The starting design is a 63-residue minibinder with two helices, directed against a Tat pathway signal protein. Its first helix lies along the target and makes most of the contacts, while the second touches only here and there.

Target sequence: MTTTTSFTRRGLLGAFAATTVAAAPTYSNAFGLLRGAGDYRRIKMYSGRTGESIDTIYWIEGEYIKEAAKEINYFMRDWRQDKSTNMDLRTVDIAAAAHRLMDTDEPYMLLSGYRTPQTNAMLRSRSGGVAKKSLHMKGQANDLRLNSRSVGQIFKAAKSCGAGGVGKYSRSNFVHMDCGIVRSWGS

Starting design: KRPMNKEDKDEALEFFNDMQEAFSIYKAYAKNGASTKKQVRDAKKDFLDHRKSYLNFMSQFEQ

Here is the predicted structure of the unmutated complex.
Amino acid sequence: MTTTTSFTRRGLLGAFAATTVAAAPTYSNAFGLLRGAGDYRRIKMYSGRTGESIDTIYWIEGEYIKEAAKEINYFMRDWRQDKSTNMDLRTVDIAAAAHRLMDTDEPYMLLSGYRTPQTNAMLRSRSGGVAKKSLHMKGQANDLRLNSRSVGQIFKAAKSCGAGGVGKYSRSNFVHMDCGIVRSWGS
Amino acid sequence: KRPMNKEDKDEALEFFNDMQEAFSIYKAYAKNGASTKKQVRDAKKDFLDHRKSYLNFMSQFEQ
Repeated sequence: MTTTTSFTRRGLLGAFAATTVAAAPTYSNAFGLLRGAGDYRRIKMYSGRTGESIDTIYWIEGEYIKEAAKEINYFMRDWRQDKSTNMDLRTVDIAAAAHRLMDTDEPYMLLSGYRTPQTNAMLRSRSGGVAKKSLHMKGQANDLRLNSRSVGQIFKAAKSCGAGGVGKYSRSNFVHMDCGIVRSWGS
Repeated sequence: KRPMNKEDKDEALEFFNDMQEAFSIYKAYAKNGASTKKQVRDAKKDFLDHRKSYLNFMSQFEQ
């Protein structure tokens, strides 16, 4: 018949009831005050869409490394439109800190980084309505998964960083991380 | 109206996830005492737009 989650009104209400807002510390980049980050920040990702990989140290003792930031911008680009943006590295910081907490060498699989308005409209062309805003369209979100860690494990690690929004999407098999207001949701 | 096929279910899930994300932003701004009225209003509108998109998509299917 259907997925494990109903697309009825009852299922919709359950999803909204799962949203949690906590009084967590506001994210600050000063002196490595991001929980889990340490004295340097490294990000490891693989894109199944492009076949590309990135493994770079992009922040050391309070400073982003410009060349690494450019590599990240290109890697996380909207691959459908081949368009880069200046990614908000705070969203990468959360992913990197969570990765360190999970203590794995496996690169994240990046499912979605930057999303152009054109790509967003294309993905919604059959609906008769178009969502107008997304943190992905601002370069402020990424959707990630790991084979060696469950969605629940990734969610817990990212949530413990206390630095942005974290969404658990167990049915779709990914975790959303953003650098917006601290919040968590999903099942 | 017709039943959902696999591609329809995948697309429905994407709409649902987007709506859930938008709701999380609205709820966070609504509960944050430092949020401006504009932030709350804009987040609410964005959520309602996503909800409309989801419901419009779902209206073509049985149940």

On the first helix, E14 and D18 form salt bridges with target R124, N17 meets target Y169, and the stretch from S24 to Y29 rests against target I181, R183 and W185. All structures and binding changes described here are computational predictions, not experimental observations. Each variant is built on, and compared with, the best so far, called the working design.

## Design 1: D18→S and N32→E

Binder D18 pairs with target R124, and N32, in the loop between the helices, touches target I181. Together, D18→S and N32→E are predicted to weaken binding and are not kept. The variant cannot be placed reliably on the target. Losing a salt bridge or putting a charge beside isoleucine could each be responsible.

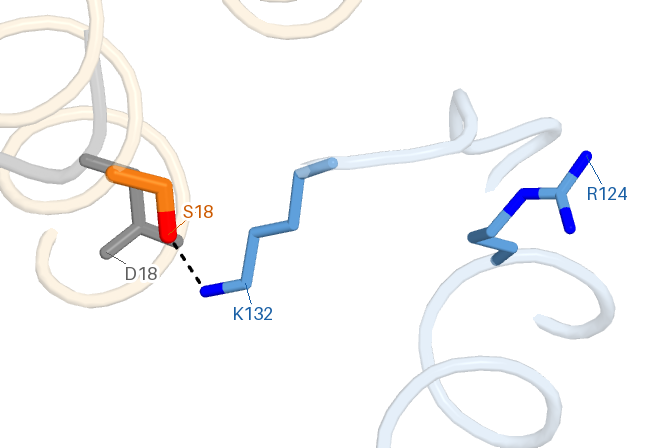
D18→S near target R124 and K132, with the old side chain gray, the new one orange and target residues blue. Dashes in these pictures mark polar contacts in a single prediction; the text goes by what most predictions agree on, which may be fewer bonds.

## Design 2: E21→D and S24→A

Binder E21 lies against target W185, close to the like charge of D178, and binder S24 hydrogen-bonds to target R183 and also touches W185. With E21→D and S24→A, predicted affinity is lower, so the starting design stays. The new contacts are uncertain. Alanine lacks the hydrogen-bonding hydroxyl and aspartate has less reach, but their effects cannot be separated.

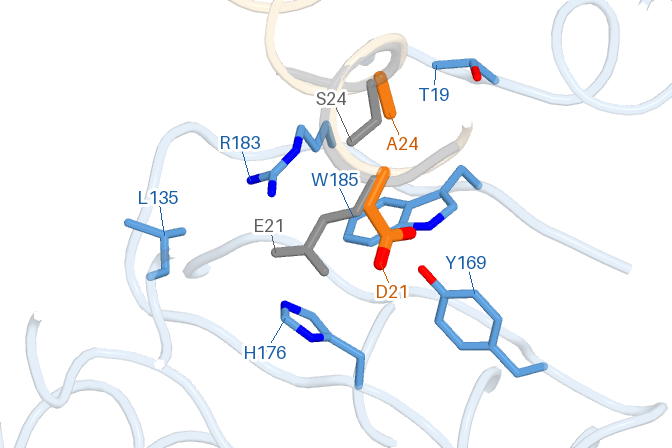
E21→D and S24→A laid onto the earlier pose, with target residues including H176, R183 and W185.

## Design 3: F23→V

F23→V shrinks a first-helix side chain that rests against target F16. The mutation is predicted to be harmless, but brings no gain and is not kept. Valine makes no lasting contact, and the binder shifts, losing contacts with target F7, L12 and R171 while gaining others with R115, L135 and H176. These changes may offset one another.

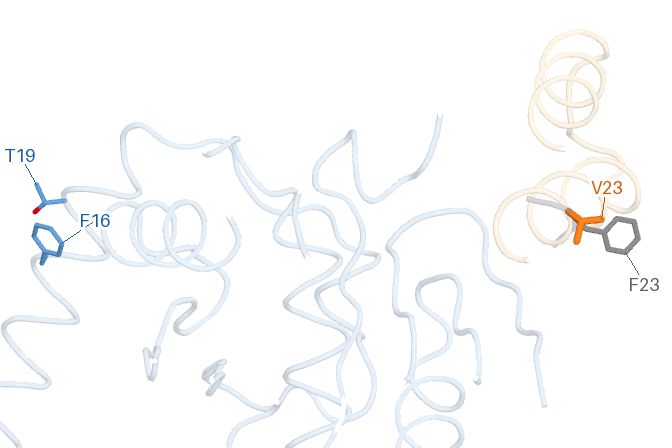
F23→V beside target F16 and T19.

## Design 4: D49→E

Binder D49, on the second helix, has no consistent partner on the target. Lengthening it by D49→E is predicted to be harmful, and aspartate stays. No dependable pose emerges, and the contacts do not explain the loss.

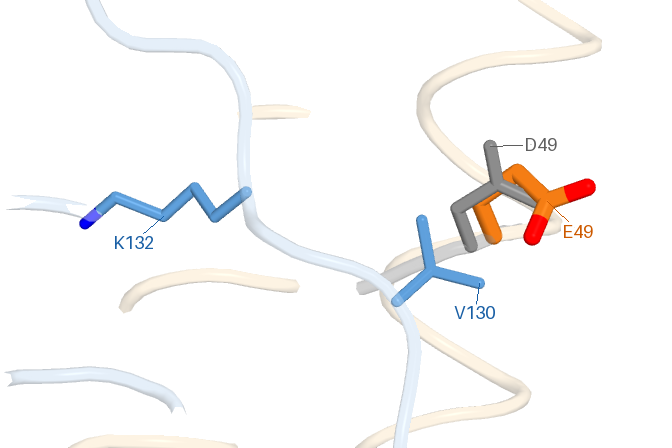
D49→E near target V130 and K132.

## Design 5: K31→V and D46→G

K31→V replaces a first-helix lysine touching target V21, and D46→G removes a second-helix side chain touching target K133. This design is expected to be a weaker binder and is set aside. Its placement is unresolved. Glycine may loosen the helix and forfeits an acid near a lysine, though the valine could also contribute.

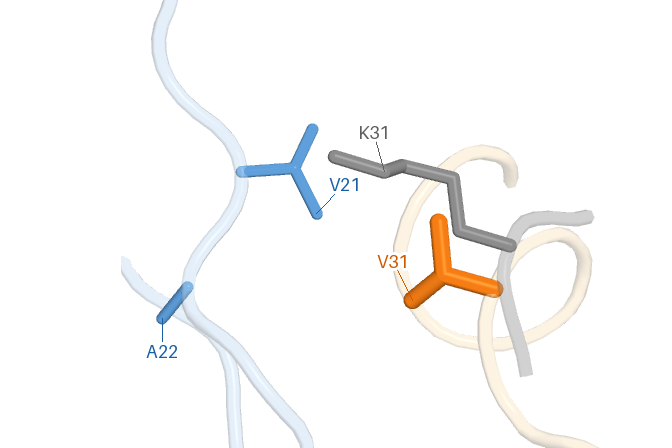
K31→V beside target V21 and A22.

## Design 6: N17→K

Binder N17, midway along the first helix, contacts target Y169, hydrogen-bonds to it through the backbone, and also hydrogen-bonds to target S172. N17→K is predicted to strengthen binding, and the variant becomes the working design.

The lysine still lies against target Y169 and forms a salt bridge with D143, which seems to outweigh the nearby positive charge of target R115. Elsewhere, binder E14 pairs with R115, and binder E11 and E14 both gain contact with target L123.

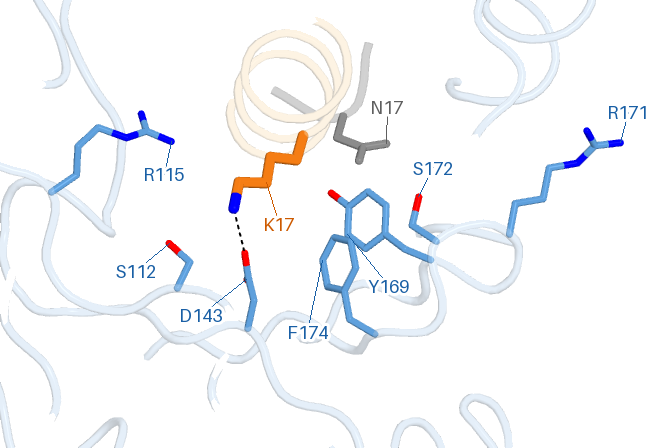
N17→K among target residues including R115, D143, Y169 and S172.

## Design 7: D18→Q

In the working design, binder D18 bridges to both target R115 and R124. After D18→Q, predicted binding is far weaker, and the mutation is dropped. There is no trustworthy pose, but a neutral amide cannot form either salt bridge. A need for negative charge here would also fit the earlier design containing D18→S.

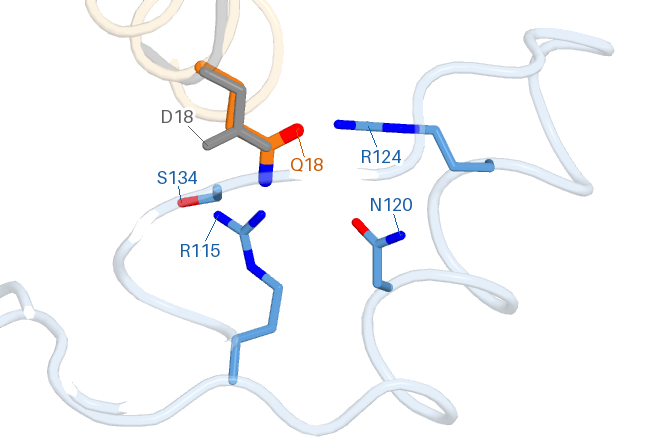
D18→Q laid onto the earlier pose, with target R115, N120, R124 and S134.

## Design 8: I25→Y and M58→F

Binder I25 contacts target R183, and binder M58, on the second helix, contacts target F7. Making both aromatic, by I25→Y and M58→F, is predicted to be very harmful, so neither is kept. The binding mode is uncertain. One or both rings may be too bulky for the space available.

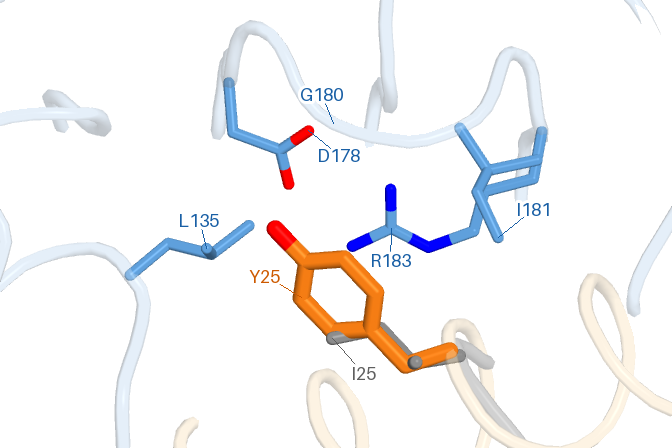
I25→Y laid onto the earlier pose, with target residues including L135, I181 and R183.

## Design 9: D46→W

D46→W puts a large aromatic group in place of the binder acid that touches target K133. Predicted affinity is much lower, and D46 is retained. Although the variant has no reliable placement, this result and the design containing D46→G are both consistent with a small acid suiting the target's lysine-bearing loop.

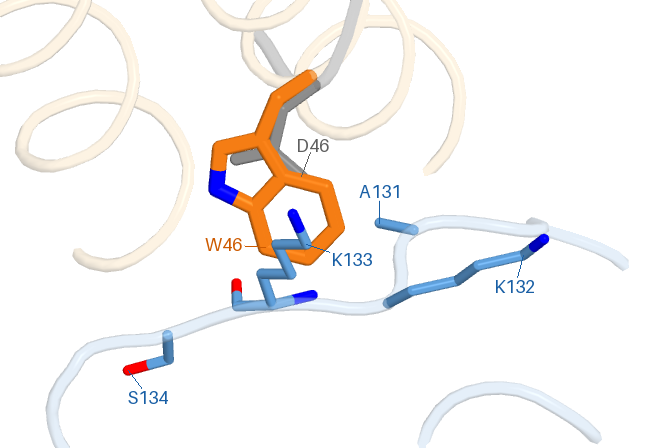
D46→W laid onto the earlier pose, beside target A131, K132, K133 and S134.

## Design 10: Q20→Y

Binder Q20 sits against target A15, Y169 and W185. The Q20→Y design is expected to be a far weaker binder and is not carried forward. Its contacts cannot be assigned with confidence, but a rigid ring may fit poorly beside two target aromatics where a flexible chain can adapt.

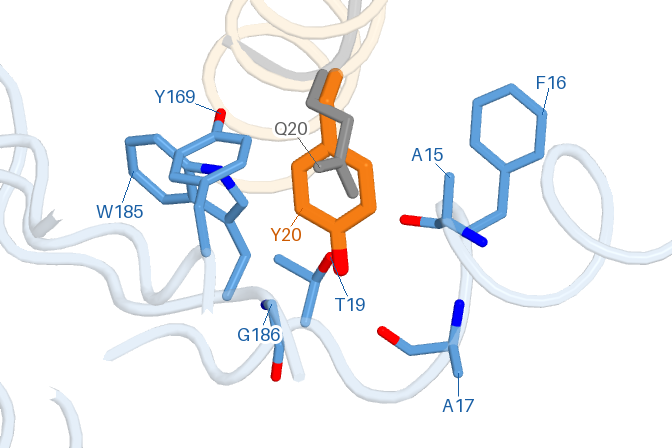
Q20→Y laid onto the earlier pose, with target residues including A15, Y169 and W185.

## Design 11: E11→D

Binder E11, early in the first helix, touches target L123 and forms a salt bridge with R126. Shortening it by E11→D is predicted to be very helpful, giving a new working design.

Aspartate keeps both contacts, and the binder shifts. Its second helix gains hydrogen bonds from N56 and Q60 to the backbone of target S127 and R126, respectively, while its first helix loses contacts with target A15, F16 and T19. The shorter acid may draw the binder toward the target helix bearing R126, improving the fit beyond the mutated site.

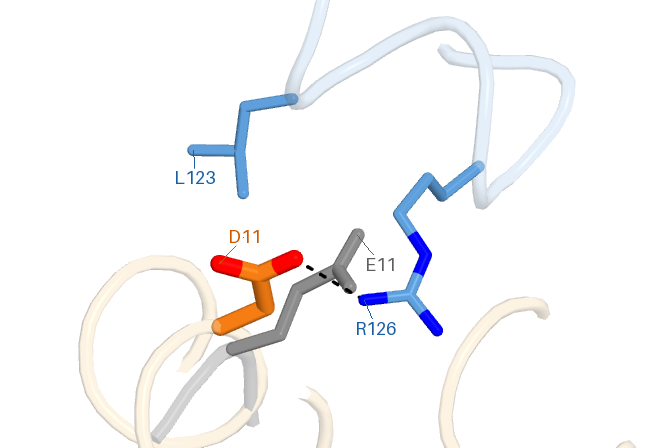
E11→D beside target L123 and R126.

## Design 12: Q20→M and I25→E

Binder Q20 now touches target Y169, and binder I25 still lies against target R183. With Q20→M and I25→E, predicted affinity is essentially unchanged, and the working design stands. Methionine reaches target A15, F16 and W185, while glutamate keeps the contact with R183 and adds a salt bridge to it. Both mutations may be tolerated, or one may offset the other.

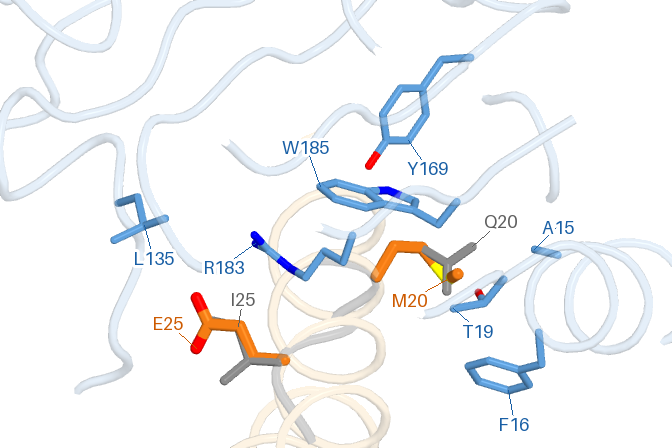
Q20→M and I25→E, with the old binder laid onto the new pose, near target residues including A15, F16, R183 and W185.

## Design 13: E14→P

Binder E14 pairs with target R115 and touches L123. E14→P is predicted to weaken binding greatly and is discarded. Proline still touches L123 but loses the salt bridge and, lacking a backbone amide hydrogen, probably distorts the helix. New hydrogen bonds from binder K17 to target H136 and H176 apparently do not compensate.

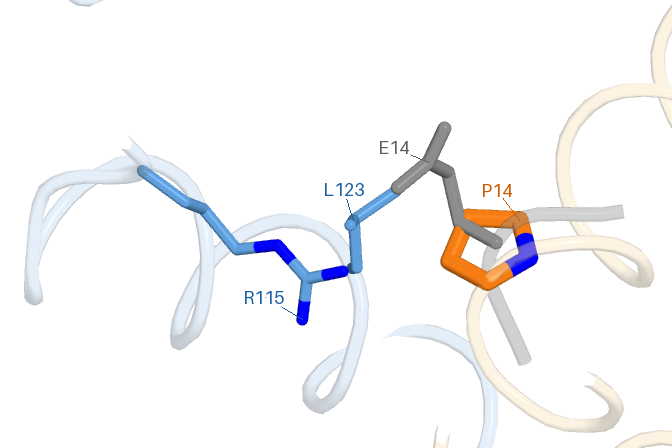
E14→P beside target R115 and L123.

## Design 14: K6→D and H50→N

Binder K6 has no stable target contact, whereas H50, on the second helix, touches target A131 and K133 and hydrogen-bonds to the K133 backbone. Predicted binding is stronger with K6→D and H50→N, and both enter the working design.

Binder D6 also lacks a partner, and N50 keeps only the hydrogen bond. Binder E14, F15 and D18 now engage target K132, with the latter two leaving target R124. The smaller asparagine may let the target loop settle differently, or the charge reversal may suit this basic surface, but neither mutation is tested alone.

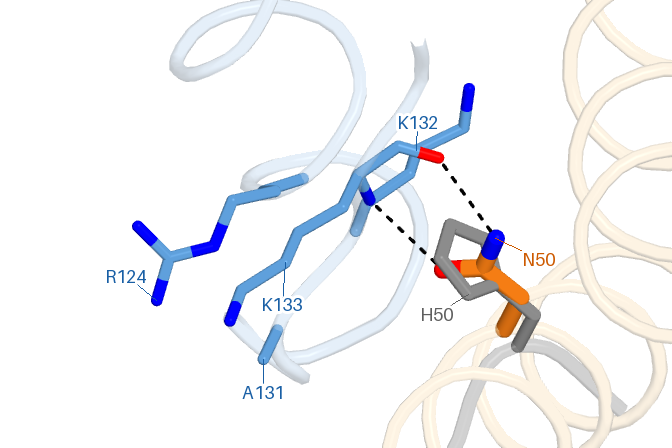
H50→N near target R124, A131, K132 and K133.

## Design 15: F16→W

Binder F16 now rests against target Y169. Enlarging it by F16→W leaves predicted binding about the same, so phenylalanine stays. Tryptophan touches the same tyrosine and finds no other partner, suggesting that its extra surface goes unused.

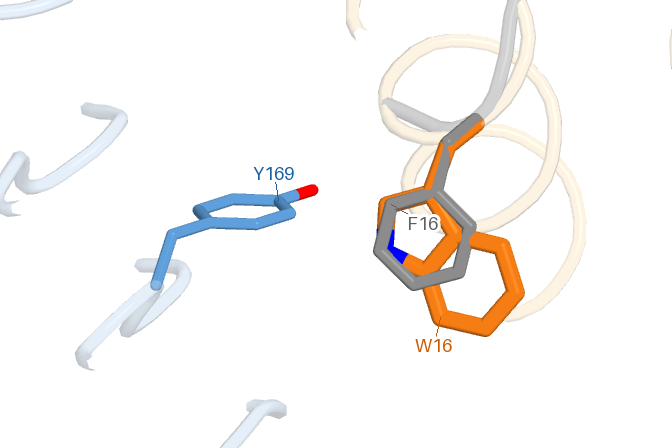
Binder F16→W beside target Y169.

## The final design and what the target favors

The best of the series is design 14, which carries K6→D, E11→D, N17→K and H50→N. Its predicted binding is far stronger than that of the starting design, and its interface is modelled with confidence.

Final design: KRPMNDEDKDDALEFFKDMQEAFSIYKAYAKNGASTKKQVRDAKKDFLDNRKSYLNFMSQFEQ

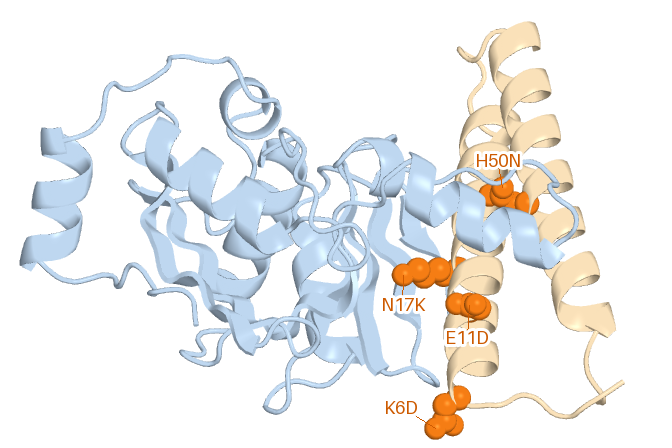
The final complex, with the target pale blue, the binder pale orange and side chains that differ from the start as orange spheres.

The predictions favor a first helix that presents acids to the target's basic residues: a short aspartate at position 11 for target R126, glutamate at 14 for R115, and aspartate at 18 for R115 and K132. Among them, a lysine at 17 reaches target D143. Farther along, binder E21 and S24 hydrogen-bond to target S134 and R183, although they are only tested together. On the second helix, the favored design meets target K133 with aspartate at 46 and asparagine at 50, the latter introduced along with aspartate at 6. Amides at 56 and 60 hydrogen-bond to the target backbone.

Binder position 16 accepts either phenylalanine or tryptophan, and 23 tolerates valine in the starting design. The predictions argue against neutralizing position 18, placing proline at 14, lengthening the acid at 49, and introducing aromatic rings at 20, at 46, or at 25 and 58 together.